An antibody approaching this site faces a mixed chemical problem. Arginine and lysine side chains offer charged tips on long aliphatic stems, while a short loop beside them presents backbone and a small nonpolar patch. The target is a ribbon-helix-helix domain-containing protein from Hyphomicrobiales.

Target sequence: MTIRKRSVSIAGHRTSFSLEDPFLEELKNLADRRGVSFAALVRTIDAKRPPDTNLSSALRLTVLDDLKARCNAATENATSVPGDAPSQPSGSRSGTSPSS

Starting antibody Fv: VH: QVQLVESGGGVVQPGRSLRLSCAASGFTFSKSSMHWVRQAPGKGLEWVAVMDSDGSFKDYVDSVKGRFTISRDNSKNTLYLQMNRLRAEDTAVYYCARTTLEIDPEYDDAVTGGMDVWGQGTTVTVSS VL: DIQMTQSPSSLSASVGDRVTITCRASQGYVDLAGWYQQKPGKAPKRLIYAVSNLASGVPSRFSGSGSGTEFTLTISSVQPEDFVTYYCLQDLGDLSTFGGGTKVEIK

Computed backbone of the complex, before any changes:
């Protein structure tokens, strides 16, 4: 997998990051599921990330958190099939802020 | 054609529970992110909760966290809001709303469309 | 969390006036702001999405603009049906925030 430099622009502000294509595709899919543009998603993650986490890491961690949440949701939907329910069905991870 | 219809509102005492339903028709419900928005009498709009299209993500306004649960059944095209431990300040009209992506004609790319379809609301009154 | 400060909370205008309503976001997410109209007893109706895009069926006297953290709804020539309440919205996908609303009243 190749890391590629990417940028998004909103109102003349450029935000740059480096991601492998599979992470980029998952972020685009996440934006679609949430009904926001990809640029809006990236800017929101950038604005909410912890100060000790660079944007590219925050984006990868967002993909990880999304996949964990989707995996937990799939397990809950299959509750008539044997298996353990996820312990934290609505989780926030490092790199995302709680809603308020 | 595209329609959202809320139901389940009523008058209840503080501390009781209600479940709201939002029936969707005329679009692919399983591909839409959905919201609950409320409006207290004489007040403005307050966002309450969101659930993304496959139900993997949900979030709430702080004042309802731990009391309200958003859920959806994509096989029934229905969004739910379970409201527990109701308080007087939860008195409001509750709307469900769909968010959408639009195509930006300048960029030929997706942009955030916001809440393009709303139901007519269901009234919840919490009084002793 | 994003806070939306909408101003003014109310204003008076005559038919034909130009009306301007402003929202300021606590964090700058241009292209996420939308504008909504609400008539008494009715659900809100989307007017503007992604800062400046006019929703289908909305009259061209409505326009949106903004940069940075400040967003504006303009009604170029207010009509009798426009004396209602307006709200701005930031939609982030993980939470949404409405402005406090602006009631436009007939002078």
């Amino acid at each position: 997998m190749t890391i590629r430099k990417r940028s998004v622009s909103i109102a003349g502000h450029r935000t740059s990051f480096s991601l492998e294509d599979p992470f980029l595709e998952e972020l685009k899919n996440l934006a679609d599921r949430r009904g926001v543009s990809f640029a809006a998603l990236v800017r929101t993650i950038d604005a909410k990330r912890p100060p000790d986490t660079n944007l590219s890491s925050a984006l990868r961690l967002t993909v990880l958190d999304d996949l964990k949440a989707r995996c937990n949701a799939a397990t809950e939907n299959a509750t008539s099939v044997p298996g353990d329910a996820p312990s934290q069905p609505s989780g926030s991870r490092s790199g995302t802020s709680p809603s308020s | 054609q595209v329609q959202l219809v809320e139901s389940g509102g009523g008058v209840v005492q503080p501390g009781r529970s209600l479940r709201l339903s939002c029936a969707a028709s005329g679009f692919t419900f399983s591909k839409s992110s959905m919201h609950w928005v409320r409006q207290a009498p004489g007040k403005g709009l307050e966002w309450v909760a969101v659930m993304d299209s496959d139900g993997s993500f949900k979030d709430y306004v702080d004042s309802v966290k731990g009391r309200f649960t958003i859920s959806r059944d994509n096989s029934k095209n229905t969004l739910y809001l379970q409201m527990n431990r109701l308080r007087a300040e939860d008195t409001a009209v509750y709307y469900c709303a769909r968010t959408t992506l639009e195509i930006d004609p300048e960029y030929d790319d997706a942009v955030t469309g916001g809440m393009d379809v709303w139901g007519q609301g269901t009234t919840v009154t919490v009084s002793s | 969390d994003i806070q939306m400060t909408q101003s003014p909370s109310s204003l008076s205008a005559s038919v034909g006036d130009r009306v301007t309503i402003t929202c300021r976001a606590s964090q700058g997410y241009v292209d996420l702001a939308g504008w909504y109209q609400q008539k008494p007893g009715k659900a809100p109706k989307r007017l503007i999405y992604a800062v400046s895009n006019l929703a289908s069926g909305v009259p061209s006297r409505f326009s949106g603009s903004g940069s940075g953290t400040e967003f504006t709804l303009t009604i170029s020539s207010v009509q009798p049906e426009d004396f209602v309440t307006y709200y701005c919205l930031q939609d982030l996908g993980d939470l949404s925030t409405f402005g406090g609303g602006t009631k436009v009243e007939i002078k």

HC and LC mark the antibody's heavy and light chains, each numbered sequentially, and residues without a chain label belong to the target. All structures and outcomes here come from a prediction model, and none is measured.

At the start, HC CDR-H1 and CDR-H2 meet the helical residues R33 and R34, and CDR-H3 covers the loop from G35 to S37. The LC reaches I10, R43, A47 and K48. This design is the current lead until a candidate outranks it.

## Candidate 1: CDR-L3

LC G93N is computed to be unfavorable. The glycine only grazes R34 and V36, and with asparagine the model cannot place the antibody reliably. The loop may need glycine's backbone freedom, or may lack room for a side chain.

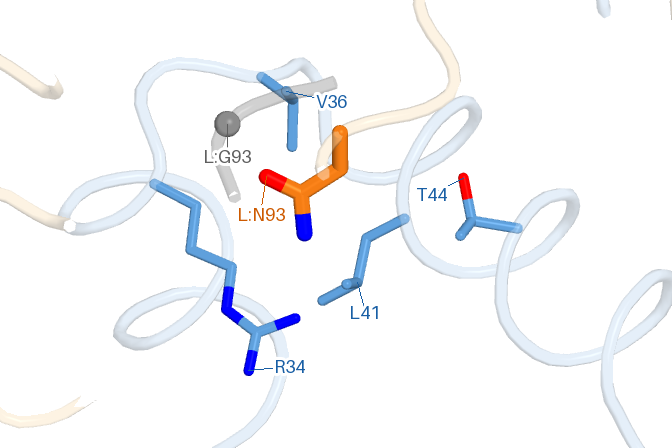
LC G93N near R34, V36, L41 and T44, with the old side chain gray, the new one orange and target residues blue. Here and below, any dashes link polar atoms that lie close in one sampled model; the discussion ignores those that don't recur across predictions.

## Candidate 2: CDR-H3

With HC G113A, predicted affinity falls. The glycine has no lasting contact with the target, yet adding a methyl group leaves the binding mode uncertain. The contacts offer no explanation, though an effect on loop shape is possible.

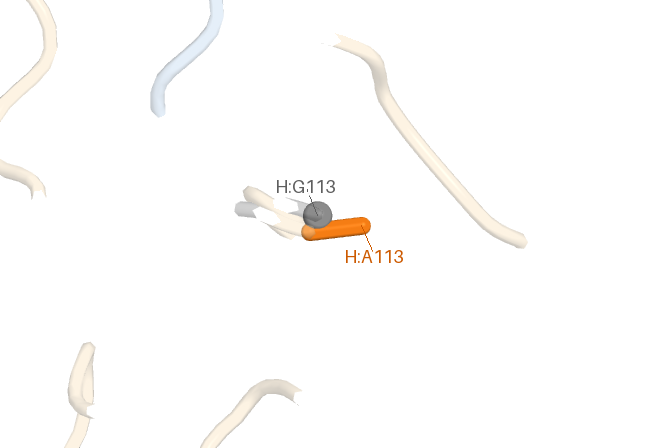
HC G113A laid onto the earlier pose, with no target residue close enough to draw.

## Candidate 3: CDR-H2

HC D54R, G55T and K58T together are strongly disfavored by the calculation. In the lead, HC D54 forms a salt bridge with R33, HC K58 lies against S90, and HC G55 makes no stable contact. The candidate has no dependable pose. An arginine facing R33 could be repelled, but the three effects cannot be separated.

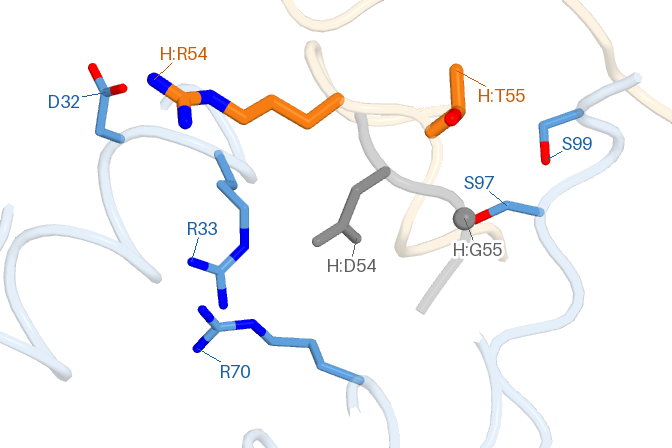
HC D54R and G55T with D32, R33, R70, S97 and S99.

## Candidate 4: CDR-H2

Combining HC S53G, K58P and D59N ranks far worse. HC S53 makes a backbone-to-backbone hydrogen bond with R33, HC K58 meets S90, and HC D59 has no consistent partner. After the changes, no clear arrangement emerges. Glycine loosens a backbone and proline constrains it, so either might distort the loop.

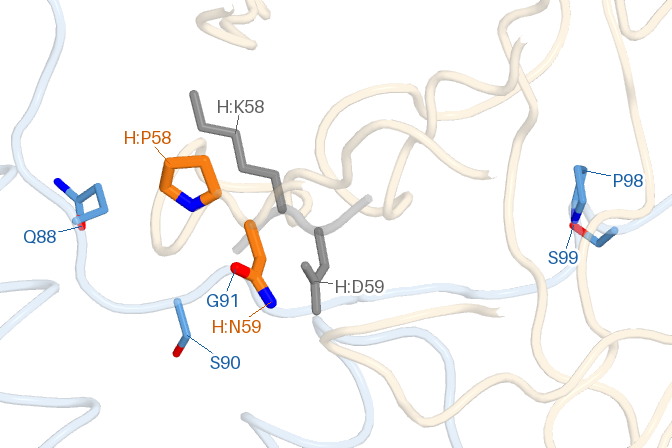
HC K58P and D59N with Q88, S90, G91, P98 and S99.

## Candidate 5: CDR-H1

HC S33A is computed to be favorable. Both serine and alanine rest against R34, and the antibody shifts its pose. Removing the hydroxyl plausibly gives a better match to the arginine's nonpolar stem, although the shift may also contribute. This candidate becomes the current lead.

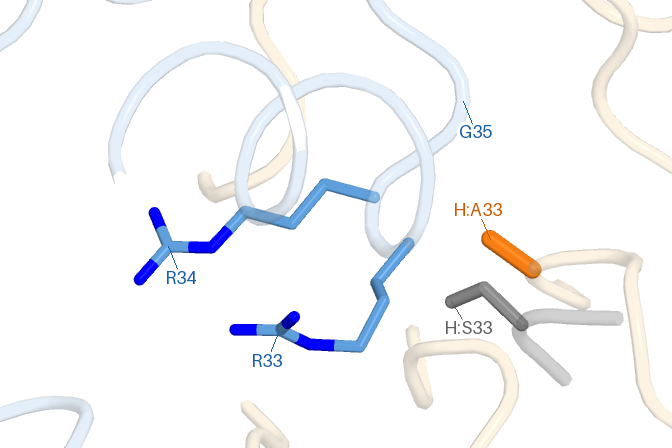
HC S33A beside R33, R34 and G35.

## Candidate 6: CDR-H3 and CDR-L1

With HC T112I, LC Y29E and LC D31M, predicted affinity falls sharply. In the lead, HC T112 touches V36 and hydrogen-bonds to the S37 backbone. LC Y29 lies against R43, while LC D31 meets I10 and hydrogen-bonds to the A11 backbone. The replacements remove an aromatic ring and polar groups suited to those bonds, and any of these losses could explain why the model finds no convincing complex.

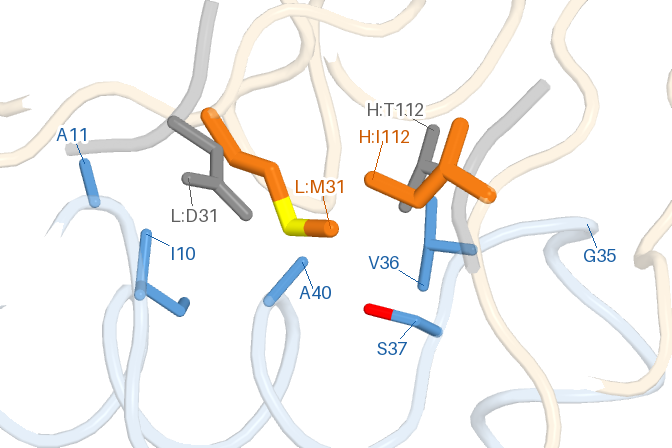
HC T112I and LC D31M with I10, A11, G35, V36, S37 and A40.

## Candidate 7: CDR-H3

HC T99E makes the antibody much less likely to bind, by the model. Threonine sits against G35, whereas the glutamate variant cannot be docked with confidence. Although arginines are nearby, the immediate partner is a glycine with no charge to offer, so a longer, charged side chain probably fits poorly.

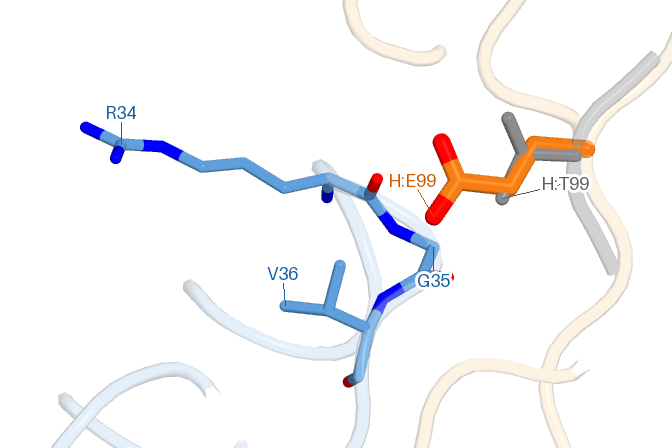
HC T99E laid onto the earlier pose, near R34, G35 and V36.

## Candidate 8: CDR-H3 and CDR-L1

The set of HC L101W, HC V111F and LC D31F is computed to be highly unfavorable. HC L101 covers G35 and V36, HC V111 brushes S37, and LC D31 engages I10 and A11. With three aromatic replacements, the pose is unresolved. Crowding or loss of the hydrogen bond to A11 could be responsible.

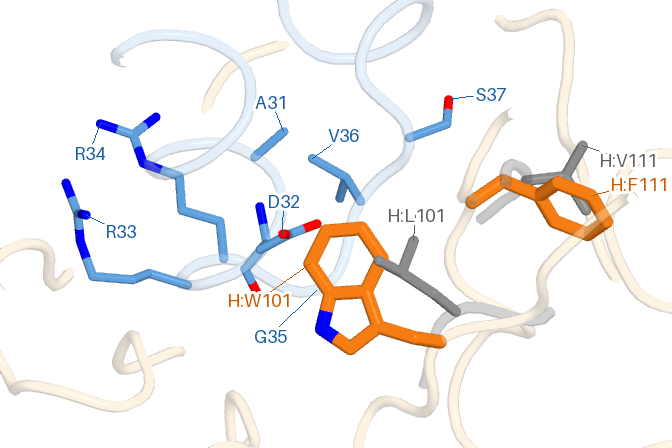
HC L101W and V111F laid onto the earlier pose, with target residues A31 through S37.

## Candidate 9: CDR-H2

HC D52Y ranks far worse. The aspartate nestles against R33 and R34, and tyrosine leaves no trustworthy pose. A compact acidic group probably suits this positive surroundings better than a bulky neutral ring, even without a modelled salt bridge.

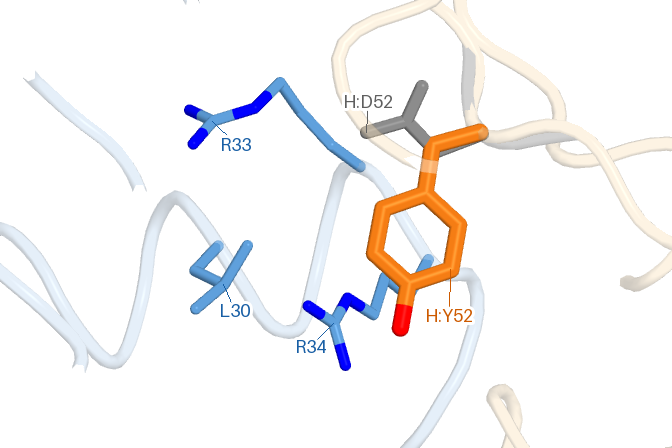
HC D52Y laid onto the earlier pose, beside L30, R33 and R34.

## Candidate 10: CDR-H2, CDR-L1 and CDR-L3

For HC S53E with LC G28H and G93Q, the calculation is strongly unfavorable. HC S53 supplies the backbone bond to R33, while LC G28 skims R43 and LC G93 skims R34 and V36. The candidate's placement is uncertain. The result agrees with candidate 1 in suggesting a preference for LC G93, but does not isolate that position.

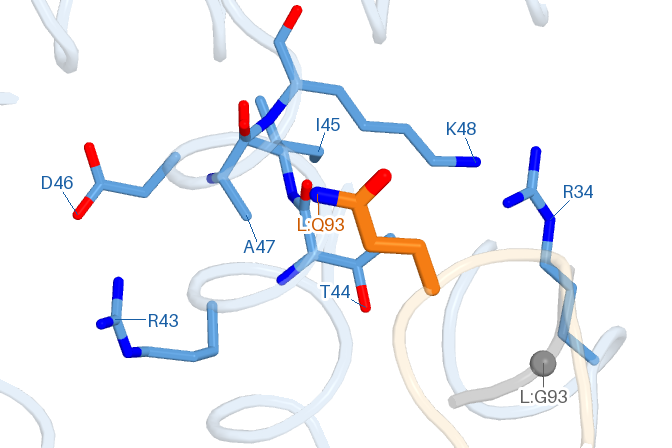
LC G93Q laid onto the earlier pose, with R34 and the stretch from R43 to K48.

## Candidate 11: CDR-L3

LC L92K lowers predicted affinity. Leucine packs against T44, but lysine makes only glancing contact with V36 and T44. Elsewhere, LC D31 gains a salt bridge with R43 and loses its packing on I10. The new charge pair apparently fails to compensate for the lost packing.

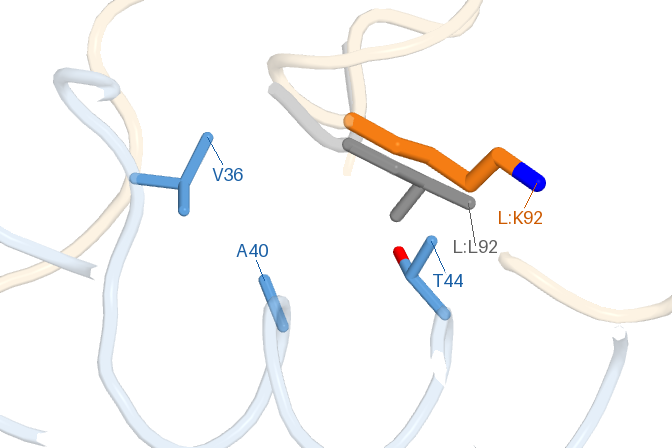
LC L92K near V36, A40 and T44.

## Candidate 12: CDR-H1, CDR-H3 and CDR-L1

HC A33Q, HC T112Q and LC D31L make binding much less likely, by the model. The original residues contact R34, the V36–S37 segment and the I10–A11 segment, respectively, and the candidate settles into no reliable pose. Glutamine may be too long for either HC position, and leucine's side chain cannot hydrogen-bond to A11.

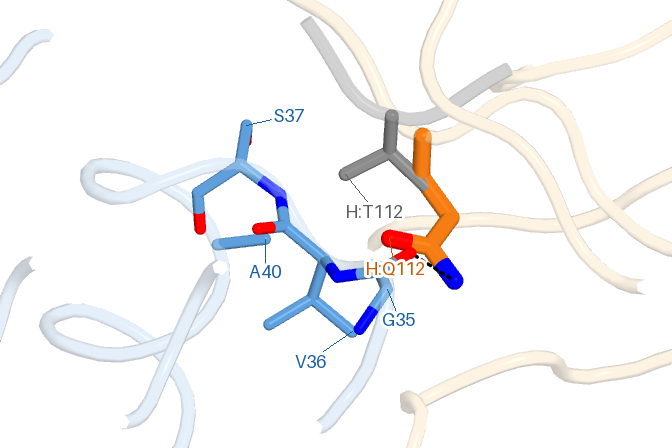
HC T112Q with G35, V36, S37 and A40.

## Candidate 13: CDR-H1, CDR-H3 and CDR-L1

HC A33Y, HC T112S and LC D31R are heavily disfavored by the calculation. The same contacts are at stake as in candidate 12, and the binding mode is again undefined. Serine keeps a hydroxyl but lacks threonine's methyl, tyrosine may crowd R34, and arginine reverses the LC charge. No single cause can be assigned.

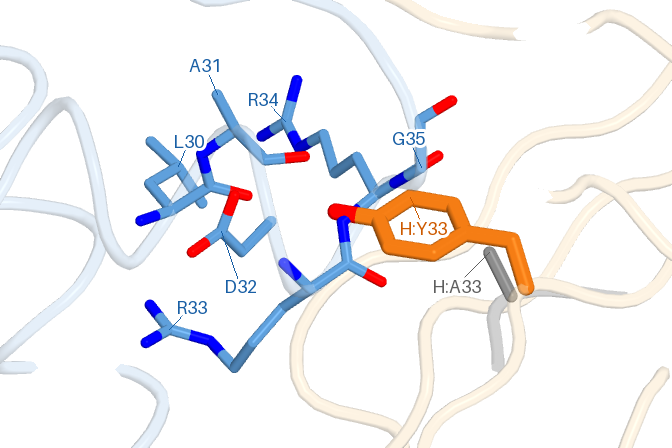
HC A33Y laid onto the earlier pose, with target residues L30 through G35.

## Candidate 14: CDR-L1

LC G28S leaves predicted affinity about the same. Glycine's faint contact with R43 disappears and the pose shifts, with serine finding no regular partner. That contact seems to contribute little, and the current lead stays.

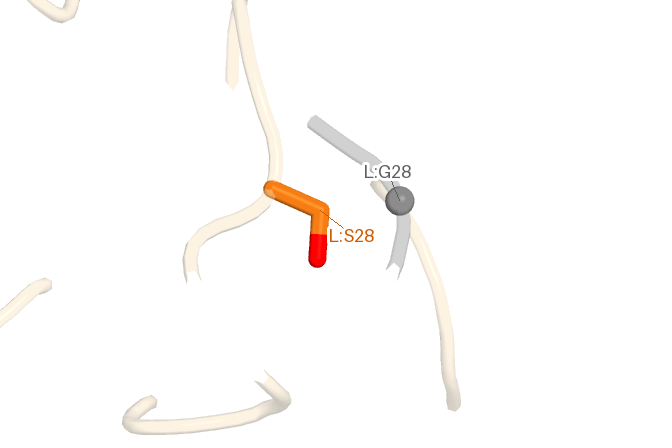
LC G28S, with no target residue near enough to draw.

## Candidate 15: CDR-H2

HC D54Y ranks better. The salt bridge with R33 is lost, but tyrosine lies against R70 and A73 on another helical stretch, and HC S56 gains contact with A69. An aromatic ring can cover both an arginine and an alanine methyl, and this broader packing appears to outweigh the charge pair. The candidate takes over as the current lead.

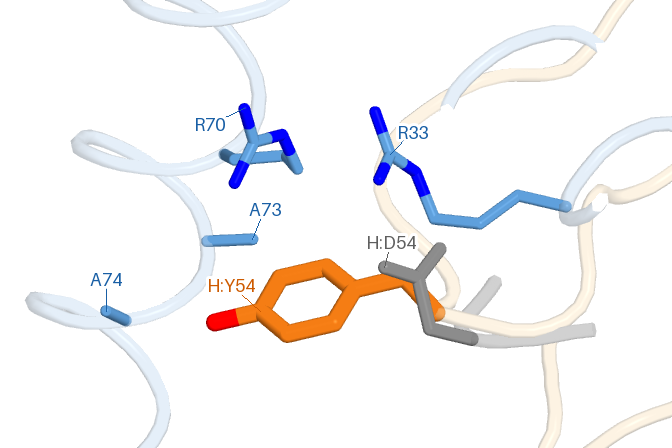
HC D54Y with R33, R70, A73 and A74.

## Candidate 16: CDR-H2, CDR-H3 and CDR-L3

With HC F57W, HC T99V and LC S96W, predicted affinity rises. HC W57 keeps the contact with R34 using a larger ring. HC V99 stays against G35, matching threonine's shape without its hydroxyl. LC W96 reaches V36, where serine had no persistent contact. Added nonpolar packing is a plausible cause, although the individual contributions are unknown. All three changes are kept.

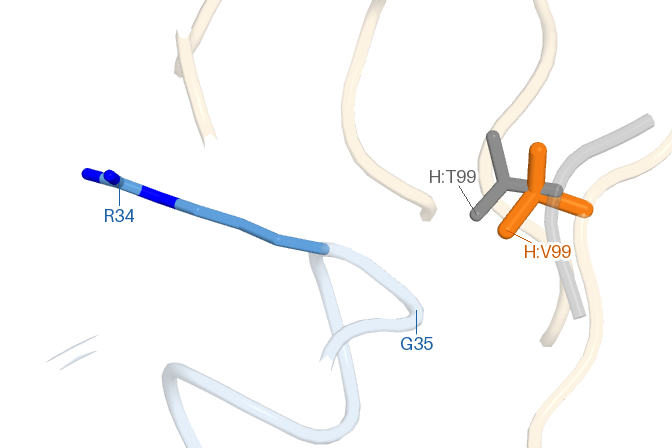
HC T99V beside R34 and G35.

## The resulting design

Candidate 16 is the best overall, carrying HC S33A, D54Y, F57W and T99V with LC S96W. It ranks far better than the start, though its predicted interface is only moderately confident.

Final sequence: VH: QVQLVESGGGVVQPGRSLRLSCAASGFTFSKSAMHWVRQAPGKGLEWVAVMDSYGSWKDYVDSVKGRFTISRDNSKNTLYLQMNRLRAEDTAVYYCARVTLEIDPEYDDAVTGGMDVWGQGTTVTVSS VL: DIQMTQSPSSLSASVGDRVTITCRASQGYVDLAGWYQQKPGKAPKRLIYAVSNLASGVPSRFSGSGSGTEFTLTISSVQPEDFVTYYCLQDLGDLWTFGGGTKVEIK

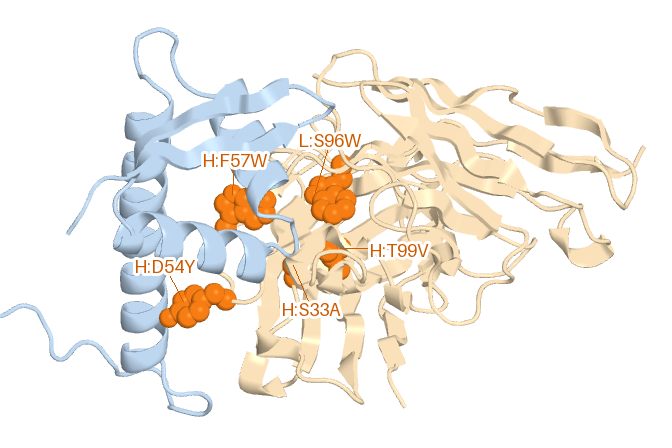
The whole final complex, with the target pale blue, the antibody pale orange and the changed side chains as orange spheres.

The predictions favor close packing along R33 to S37. Around R34, they favor a small HC A33, a compact acidic HC D52 and an aromatic HC W57. HC V99, HC L101 and LC W96 give G35 and V36 nonpolar cover, while HC S53 and HC T112 hydrogen-bond to the backbones of R33 and S37. At the edges, HC Y54 meets R70, LC Y29 meets H13 and R43, LC D31 meets I10, and LC L92 contacts T44. The acidic LC D94 pairs with K48. Several of these roles rest on modelled contacts or grouped changes alone.

The calculations argue against a charge at HC position 99 or LC position 92, a bulky ring at HC position 52, and replacing HC G113 or LC G93. Despite its many positive charges, this surface is predicted to reward well-fitted aromatic and aliphatic groups, sometimes even at the cost of a salt bridge.